An antibody Fv against a MerR family regulator from Oenococcus sicerae

The binder covered a largely helical surface of a MerR family transcriptional regulator from Oenococcus sicerae, where aliphatic and aromatic side chains lay among charged residues and short loops. Nothing was tested at the bench, so the structures and all effects on binding are a model's predictions.

Target sequence: MLSVKDVSKRLHLTAYTIRYYDDQGLFPNTSRDVNNQRQFAEDDLVWIHTIDCFRQAGMTVKELRHYTDLVQSGPSTQAERYQMILKLQKKAVSEMAAIQKRMIVINRKLAFYGQALTSDEKNQS

Starting Fv: VH: QVQLQQSGPELVRPGASVKMSCKASGYTSRRLIMHWVKQRPGQALEWIGMISELFSINTLNQKFRGKATLNVDKSSNTAYMQLSSLTSEDSAVYYCARYGYDSVYWGQGTTLTVSS VL: DIQMTQSPASLSASVGETVTITCRASENIYNDLTWYQQKQGKSPQLLVYNADYLAEGVPSRFSGSGSGTQFSLKINSLQPEDFGGYFCQHDLLPPYTFGGGTKLEVK

The predicted pose of the binder on its target:
């Protein structure tokens, strides 16, 4: 069995993050040892990694809890899980568009100051 | 340690069916993610499909639809693959494999010979 | 389906040499590439996962590199135990196809 420290080293996640995910009900099979410390199976590494990836991709904790419940309900929920991922994709597309607009502003200012710097250099000759 | 023990070699006639097993052992093997792979002599590995208890999904390579059927028996921690309508093209070594986060465990292989 | 093209199909080398085996994916697989070693009559053994991470217990003379569609496995200073078969596999999305393999033989 793996400790929180072991999982933290293997997945490169902080112990805080692992405990937080577990406290939010995202790990359906976490057990405790005789000293009431969390213990994980080798198979939990894949699950924990998947949860963290979805979190980083923008799933909320509430959405992740729902996803976890759907997985535990069995294969019949695959279509609903697909729709959850599709919603996440649409959210990511919107965020990319927002970043593109931000880059337009940044690039205009770089051009503006770039021209000013070049003009100053030529006037000094 | 995760260990995968596959059933023994099979010699069968064309047209028959065969069912192979892959028993997982180890402290935490109750949530099986099991893949099946075919290797004909001197040829590359072919991915047949997988059954995942961890994510509650079952996926089969389209090439093996109608040929292979994957099942799991949770009480014995054993995955099964059935091959039907056997031909000489099905003669191969069949592996089960368990993919972990940073590891892959392979069974020893089951040799199937389809001979008239 | 994503196709994996592995080269060379066979390679002869001497102990102490450095060799490189390549895999090309028919479409972007990011870093989702795995390398295996397979000795004659044995099951495959993991060498490299996620393109460039060595599996536990694999000697540091092995290294993986690449991303996208082009990947390489390099073996520095070949040892007698390194001769055998080598395969790549992608794990982006099913079917998880394998490369055609490389037979590394002693010269």
């Amino acid at each position: 069995m793996l400790s929180v420290k072991d999982v933290s080293k293997r997945l490169h996640l902080t112990a805080y993050t692992i405990r937080y995910y577990d406290d939010q009900g995202l790990f359906p099979n976490t057990s405790r040892d005789v000293n009431n410390q969390r213990q994980f199976a080798e198979d939990d590494l894949v699950w924990i990694h998947t949860i963290d990836c979805f979190r980083q991709a923008g799933m909320t904790v509430k959405e992740l809890r729902h996803y976890t419940d759907l997985v535990q309900s069995g294969p019949s929920t695959q279509a609903e899980r697909y729709q959850m991922i599709l919603k996440l994709q649409k959210k990511a597309v919107s965020e990319m568009a927002a970043i593109q607009k931000r880059m337009i502003v940044i690039n205009r200012k770089l051009a503006f100051y770039g021209q000013a710097l070049t003009s100053d250099e030529k006037n000094q000759s | 340690q995760v260990q995968l023990q596959q059933s023994g070699p099979e010699l069968v006639r064309p047209g028959a069916s065969v069912k192979m097993s892959c028993k997982a052992s180890g402290y935490t093997s109750r949530r099986l993610i099991m893949h099946w792979v075919k290797q004909r002599p001197g040829q590359a590995l072919e991915w047949i499909g997988m059954i995942s208890e961890l994510f509650s999904i079952n996926t089969l390579n389209q090439k093996f639809r109608g040929k292979a059927t994957l099942n799991v028996d949770k009480s014995s921690n054993t995955a099964y693959m059935q091959l039907s309508s056997l031909t000489s093209e099905d003669s191969a070594v069949y592996y089960c494999a368990r993919y972990g986060y940073d590891s892959v465990y392979w069974g020893q292989g089951t040799t199937l010979t389809v001979s008239s | 389906d994503i196709q994996m093209t592995q080269s060379p199909a066979s390679l002869s080398a001497s102990v102490g040499e450095t060799v490189t085996i390549t895999c090309r994916a028919s479409e972007n697989i990011y870093n989702d590439l795995t390398w295996y070693q397979q000795k004659q009559g044995k099951s495959p053994q993991l060498l490299v996962y996620n393109a460039d991470y060595l599996a536990e217990g694999v000697p540091s003379r092995f290294s993986g590199s690449g991303s996208g569609t082009q990947f390489s496995l390099k073996i520095n200073s070949l040892q007698p135990e390194d001769f055998g078969g080598y395969f790549c596999q992608h794990d982006l999305l099913p079917p998880y196809t394998f490369g055609g393999g490389t037979k590394l033989e002693v010269k």

Numbering runs sequentially along each chain rather than following an antibody scheme. Binder residues are marked heavy or light, and unmarked residues belong to the target. Each mutant was built on the reference, the best design up to that point, and compared with it.

The first mutant was heavy p.Tyr27Arg + p.Leu54Lys + p.Ser56Pro + p.Asp102Ser. Heavy Tyr27 had no stable contact, heavy Leu54 lay against Val46 and Trp47, and heavy Asp102 formed a salt bridge with Arg10. Heavy Ser56 rested on Gly74 and Pro75 and hydrogen-bonded to the Val71 backbone and, through its own backbone, to Arg81. The set was predicted to diminish binding. It could not be placed reliably, perhaps because it put charge on a hydrophobic patch while removing a hydroxyl and a salt bridge.

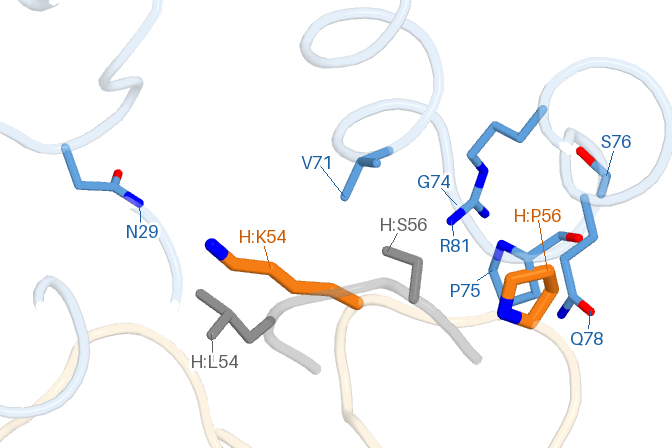
Heavy p.Ser56Pro and p.Leu54Lys overlaid on the reference pose near Val71, Gly74, Pro75 and Arg81, with old side chains gray, new ones orange and target residues blue. Here and below, any dashes link polar atoms that lie close in one sampled model; the description keeps to bonds found in a majority of the models.

In heavy p.Ser29Ala + p.Arg31Met + p.Phe55Ser, the first two original residues grazed Asp43, and heavy Arg31 also brushed Asn29. Heavy Phe55 packed against Val46, Trp47 and Thr50, with a backbone hydrogen bond to Arg81. The result was a predicted loss, with no dependable pose. Serine could hardly fill the space of a phenyl ring, which made that swap the likeliest cause.

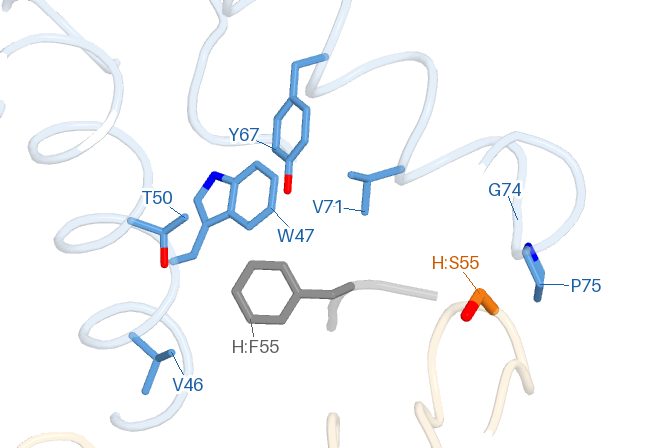
Heavy p.Phe55Ser overlaid on the reference pose beside Val46, Trp47 and Thr50.

Heavy p.Ser56Ala + p.Ile57Met changed the serine beside Val71, Gly74 and Pro75 and the isoleucine lying on Gln78. The pair was predicted to boost binding and became the reference. Heavy Ala56 gave up the hydrogen bond to Val71 but packed against that residue, Gly74 and Pro75, while its backbone bonded to Gln78 as well as Arg81. Heavy Met57 stayed on Gln78. A methyl group may have suited this mostly nonpolar corner, though either swap could have contributed.

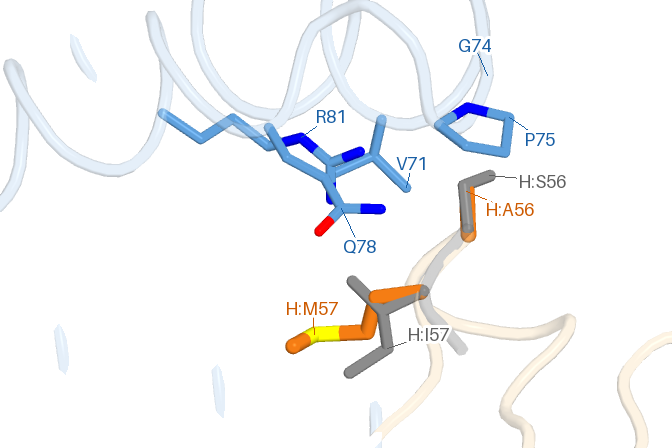
Heavy p.Ser56Ala and p.Ile57Met with Val71, Gly74, Pro75, Gln78 and Arg81.

Next came heavy p.Leu54Ile + p.Ala56Val + p.Gly100Ser + p.Tyr101Asn. Besides the leucine on Val46 and Trp47 and the new alanine, this altered a glycine that skimmed Val46 and a tyrosine packed against Leu11, Leu45 and His49. A large predicted loss followed, and the pose became uncertain. Branched side chains may have crowded heavy positions 54 and 56, and asparagine probably could not replace the ring's packing.

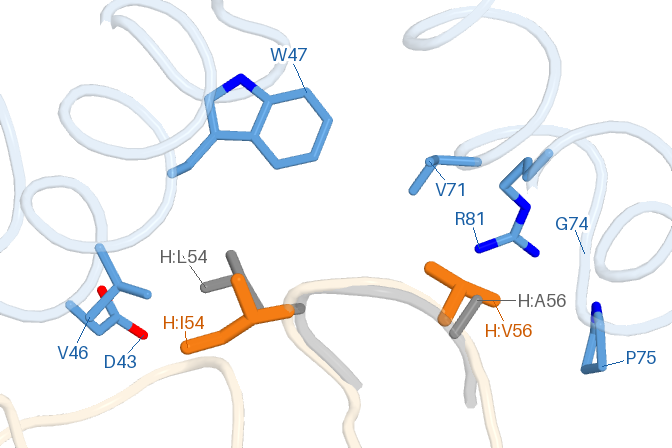
Heavy p.Ala56Val and p.Leu54Ile near Val46, Trp47, Val71 and Pro75.

Heavy p.Arg31Pro + p.Gly100Pro replaced an arginine now resting on Asn29 and the glycine at the edge of Val46. This was predicted to be very harmful, and no convincing complex emerged. Such modest contacts hardly explained it, but proline restricts the backbone and may have distorted either loop.

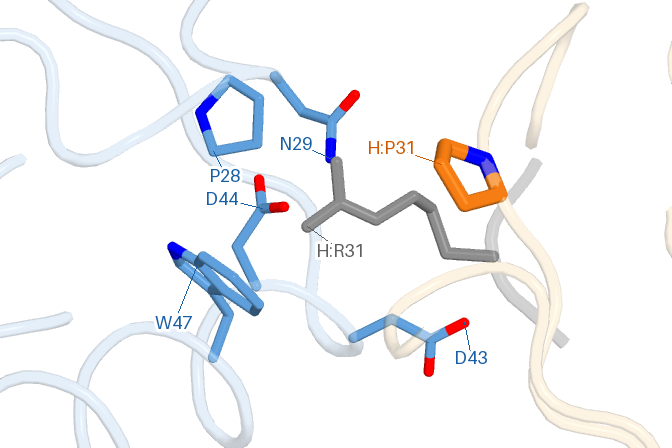
Heavy p.Arg31Pro near Asn29, Asp43 and Trp47.

With heavy p.Phe55Gln + p.Ala56Phe, the swaps fell on the ring against Val46, Trp47 and Thr50 and the methyl against Val71, Gly74 and Pro75. Predicted binding fell sharply, leaving no trustworthy pose. Moving the ring along by one residue probably left its old site poorly filled and overfilled the neighboring one.

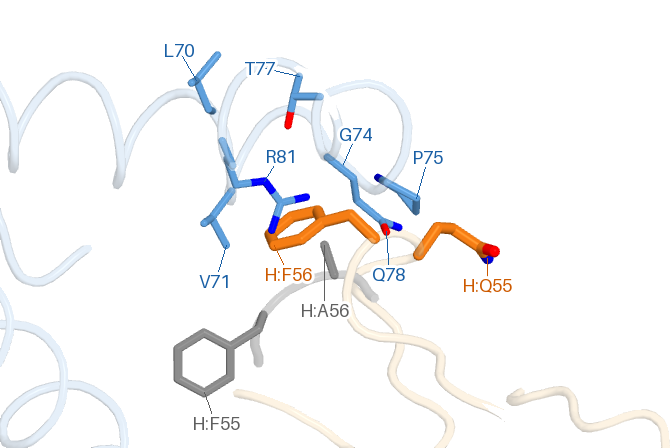
Heavy p.Ala56Phe and p.Phe55Gln overlaid on the reference pose near Val71, Gly74, Pro75 and Arg81.

Heavy p.Tyr27Phe + p.Tyr101Phe removed the hydroxyls from one tyrosine that by now just reached Asp43 and another seated on Leu11, Leu45 and His49. The pair was predicted to be harmless, though no improvement, and was not kept. Heavy Phe101 held the same partners, suggesting that the ring mattered more than the hydroxyl. Heavy Phe27 made no lasting contact, and Asp43 gained packing from heavy Ser29 but lost a salt bridge with heavy Arg98.

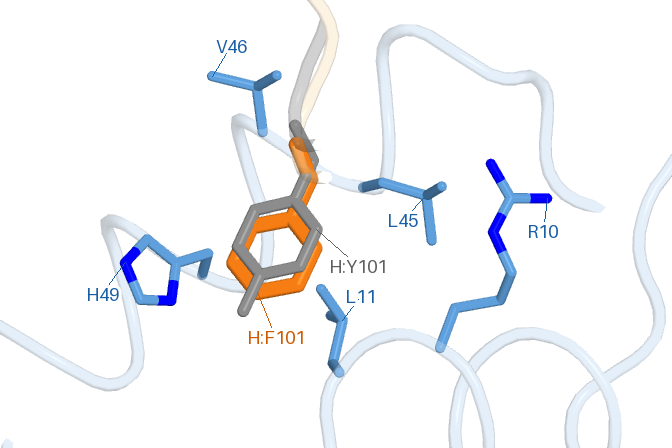
Heavy p.Tyr101Phe with Leu11, Leu45 and His49.

Another mutant, heavy p.Arg31Asn + p.Ile33Phe + p.Phe55Leu, altered the arginine on Asn29, an isoleucine glancing off Val46, and the phenylalanine on Val46, Trp47 and Thr50. It was predicted to diminish binding greatly and had no reliable placement. Leucine may have lacked the flat face this patch needed, or the added bulk at heavy position 33 may have interfered.

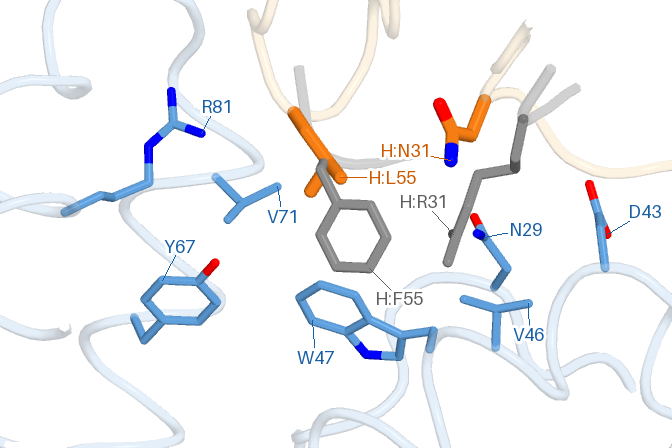
Heavy p.Phe55Leu and p.Arg31Asn near Asn29, Val46, Trp47 and Tyr67.

Heavy p.Leu54Lys + p.Met57Thr changed the residues covering Val46 and Trp47 and lying along Gln78. The predicted loss was large, and the model could not settle on a pose. Burying a lysine charge was probably costly, and the shorter threonine may also have lost its reach to Gln78.

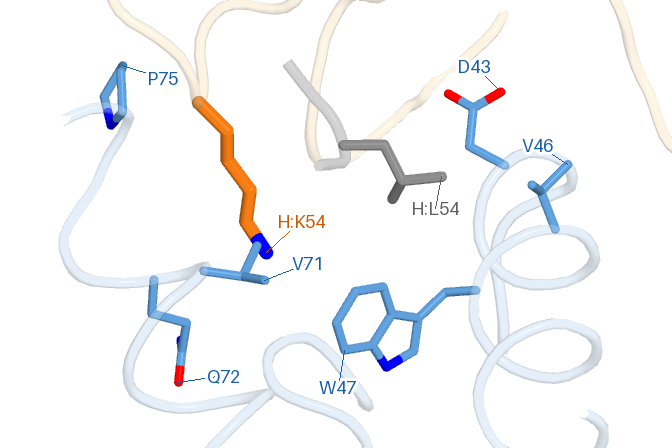
Heavy p.Leu54Lys overlaid on the reference pose beside Asp43, Val46 and Trp47.

In heavy p.Thr28Tyr + p.Arg30Phe + p.Phe55Gln + p.Tyr101Ser, the threonine had brushed Ala41 and the arginine Asn29 and Asp43, while the two aromatics had packed around Trp47 and Leu45, respectively. The combination was predicted to be severely harmful. Its pose was unresolved, and new rings at the rim apparently could not make up for those removed from the center.

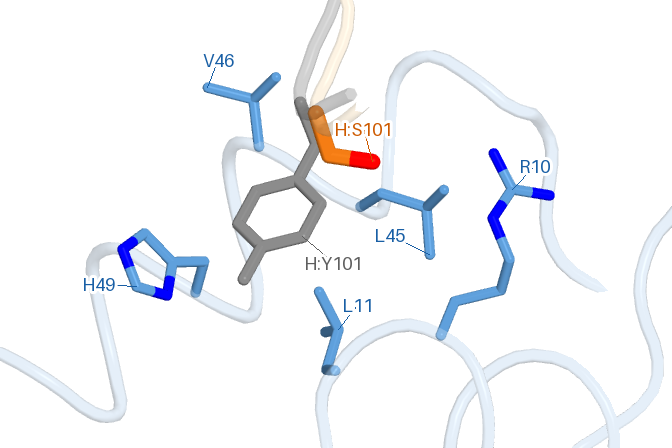
Heavy p.Tyr101Ser overlaid on the reference pose beside Leu11, Leu45 and His49.

Heavy p.Arg30Ile + p.Ile33Ser + p.Phe55Asn + p.Gly100Ile combined three positions with slight contacts, to Asn29 and Asp43 or to Val46, with the ring on Val46, Trp47 and Thr50. This brought a steep predicted loss and no credible docking arrangement. Asparagine was probably too small and polar for the ring's site, although isoleucine in place of glycine could also have strained the loop.

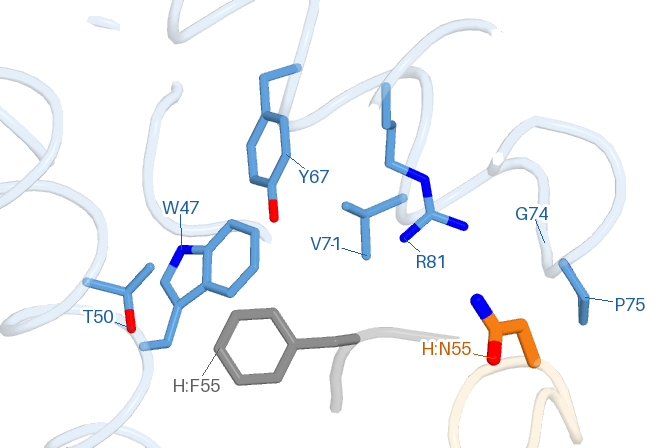
Heavy p.Phe55Asn overlaid on the reference pose near Trp47, Thr50 and Tyr67.

Heavy p.Leu54Lys + p.Arg98Phe + p.Gly100Asp replaced the leucine on Val46 and Trp47, the arginine paired with Asp43, and the glycine beside Val46. Binding was predicted to diminish drastically, with the pose left in doubt. Two new charges near hydrophobic Val46, together with the loss of the salt bridge, offered a plausible explanation.

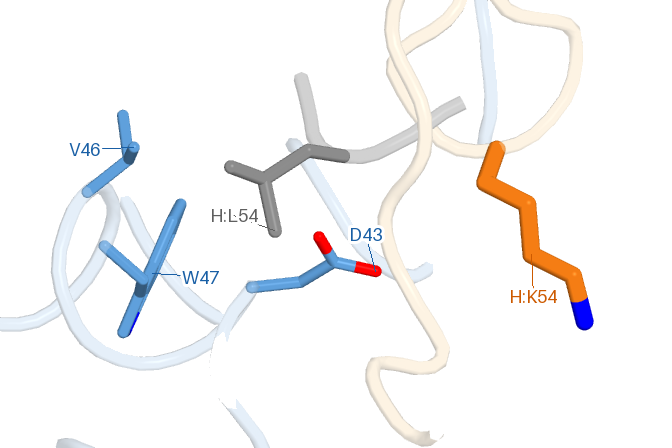
Heavy p.Leu54Lys overlaid on the reference pose with Asp43, Val46 and Trp47.

Heavy p.Arg31Asn + p.Leu32Met + p.Tyr99Gln exchanged the arginine on Asn29 and two residues without persistent target contacts. These swaps were predicted to be helpful, and the mutant became the reference. Heavy Asn31 lightly touched Asn29 and Asp43, heavy Met32 grazed Asp43, and heavy Gln99 made no steady contact, while heavy Ala56 lost its backbone bond to Gln78. The contacts did not explain the gain. Heavy Asn31 was evidently tolerable here, which cast more suspicion on its earlier companions, heavy Phe33 and heavy Leu55.

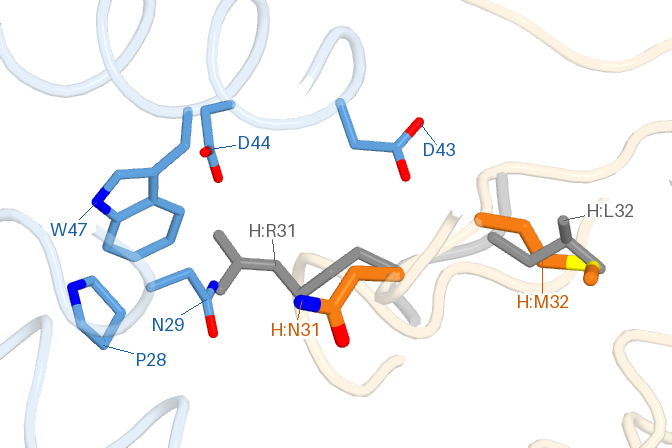
Heavy p.Arg31Asn and p.Leu32Met near Asn29, Asp43 and Asp44.

Light p.Asp32Ala + p.Tyr53Ile + p.Leu92Tyr + p.Leu93Val changed four residues, none in steady contact with the target. The outcome was a predicted gain, and all four were kept. The new side chains made no stable target contacts either, so any benefit was presumably indirect, perhaps through support of the heavy loops.

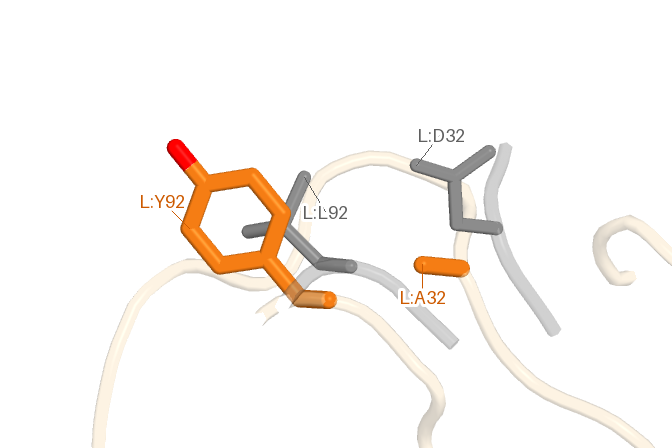
Light p.Asp32Ala and p.Leu92Tyr, with no target residue close enough to be drawn.

That mutant was the best overall, carrying heavy p.Arg31Asn + p.Leu32Met + p.Ser56Ala + p.Ile57Met + p.Tyr99Gln along with the four light swaps. It showed a large predicted gain over the start, though the modelled interface was only moderately certain.

Final Fv: VH: QVQLQQSGPELVRPGASVKMSCKASGYTSRNMIMHWVKQRPGQALEWIGMISELFAMNTLNQKFRGKATLNVDKSSNTAYMQLSSLTSEDSAVYYCARQGYDSVYWGQGTTLTVSS VL: DIQMTQSPASLSASVGETVTITCRASENIYNALTWYQQKQGKSPQLLVYNADILAEGVPSRFSGSGSGTQFSLKINSLQPEDFGGYFCQHDYVPPYTFGGGTKLEVK

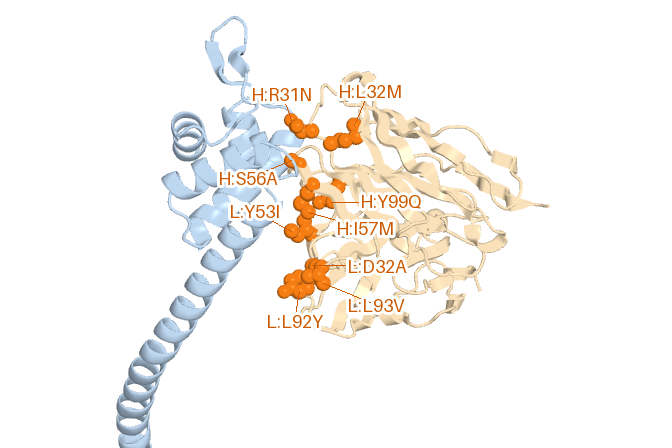
The final complex, with the target pale blue, the binder pale orange and side chains differing from the start as orange spheres.

The predictions favored a hydrophobic center supplied by the heavy chain: leucine at heavy 54 on Val46 and Trp47, phenylalanine at heavy 55 on those residues and Thr50, and an aromatic ring at heavy 101 on Leu11, Leu45 and His49. At heavy 56 they favored a small side chain against Val71 and Gly74, with the backbones of heavy 55 and 56 bonding to Arg81. Around this center, heavy Ser29 hydrogen-bonded to Asp43, heavy Arg98 formed a salt bridge with it, and heavy Asp102 paired with Arg10 despite lying near the like-charged Glu42.

Predicted losses accompanied lysine at heavy 54, removal of the ring at heavy 55 or 101, larger residues at heavy 56, and every replacement of heavy Gly100. Since no swap was tested alone, these were patterns rather than isolated effects. On balance, the predictions favored keeping the central packing intact and varying the residues around it.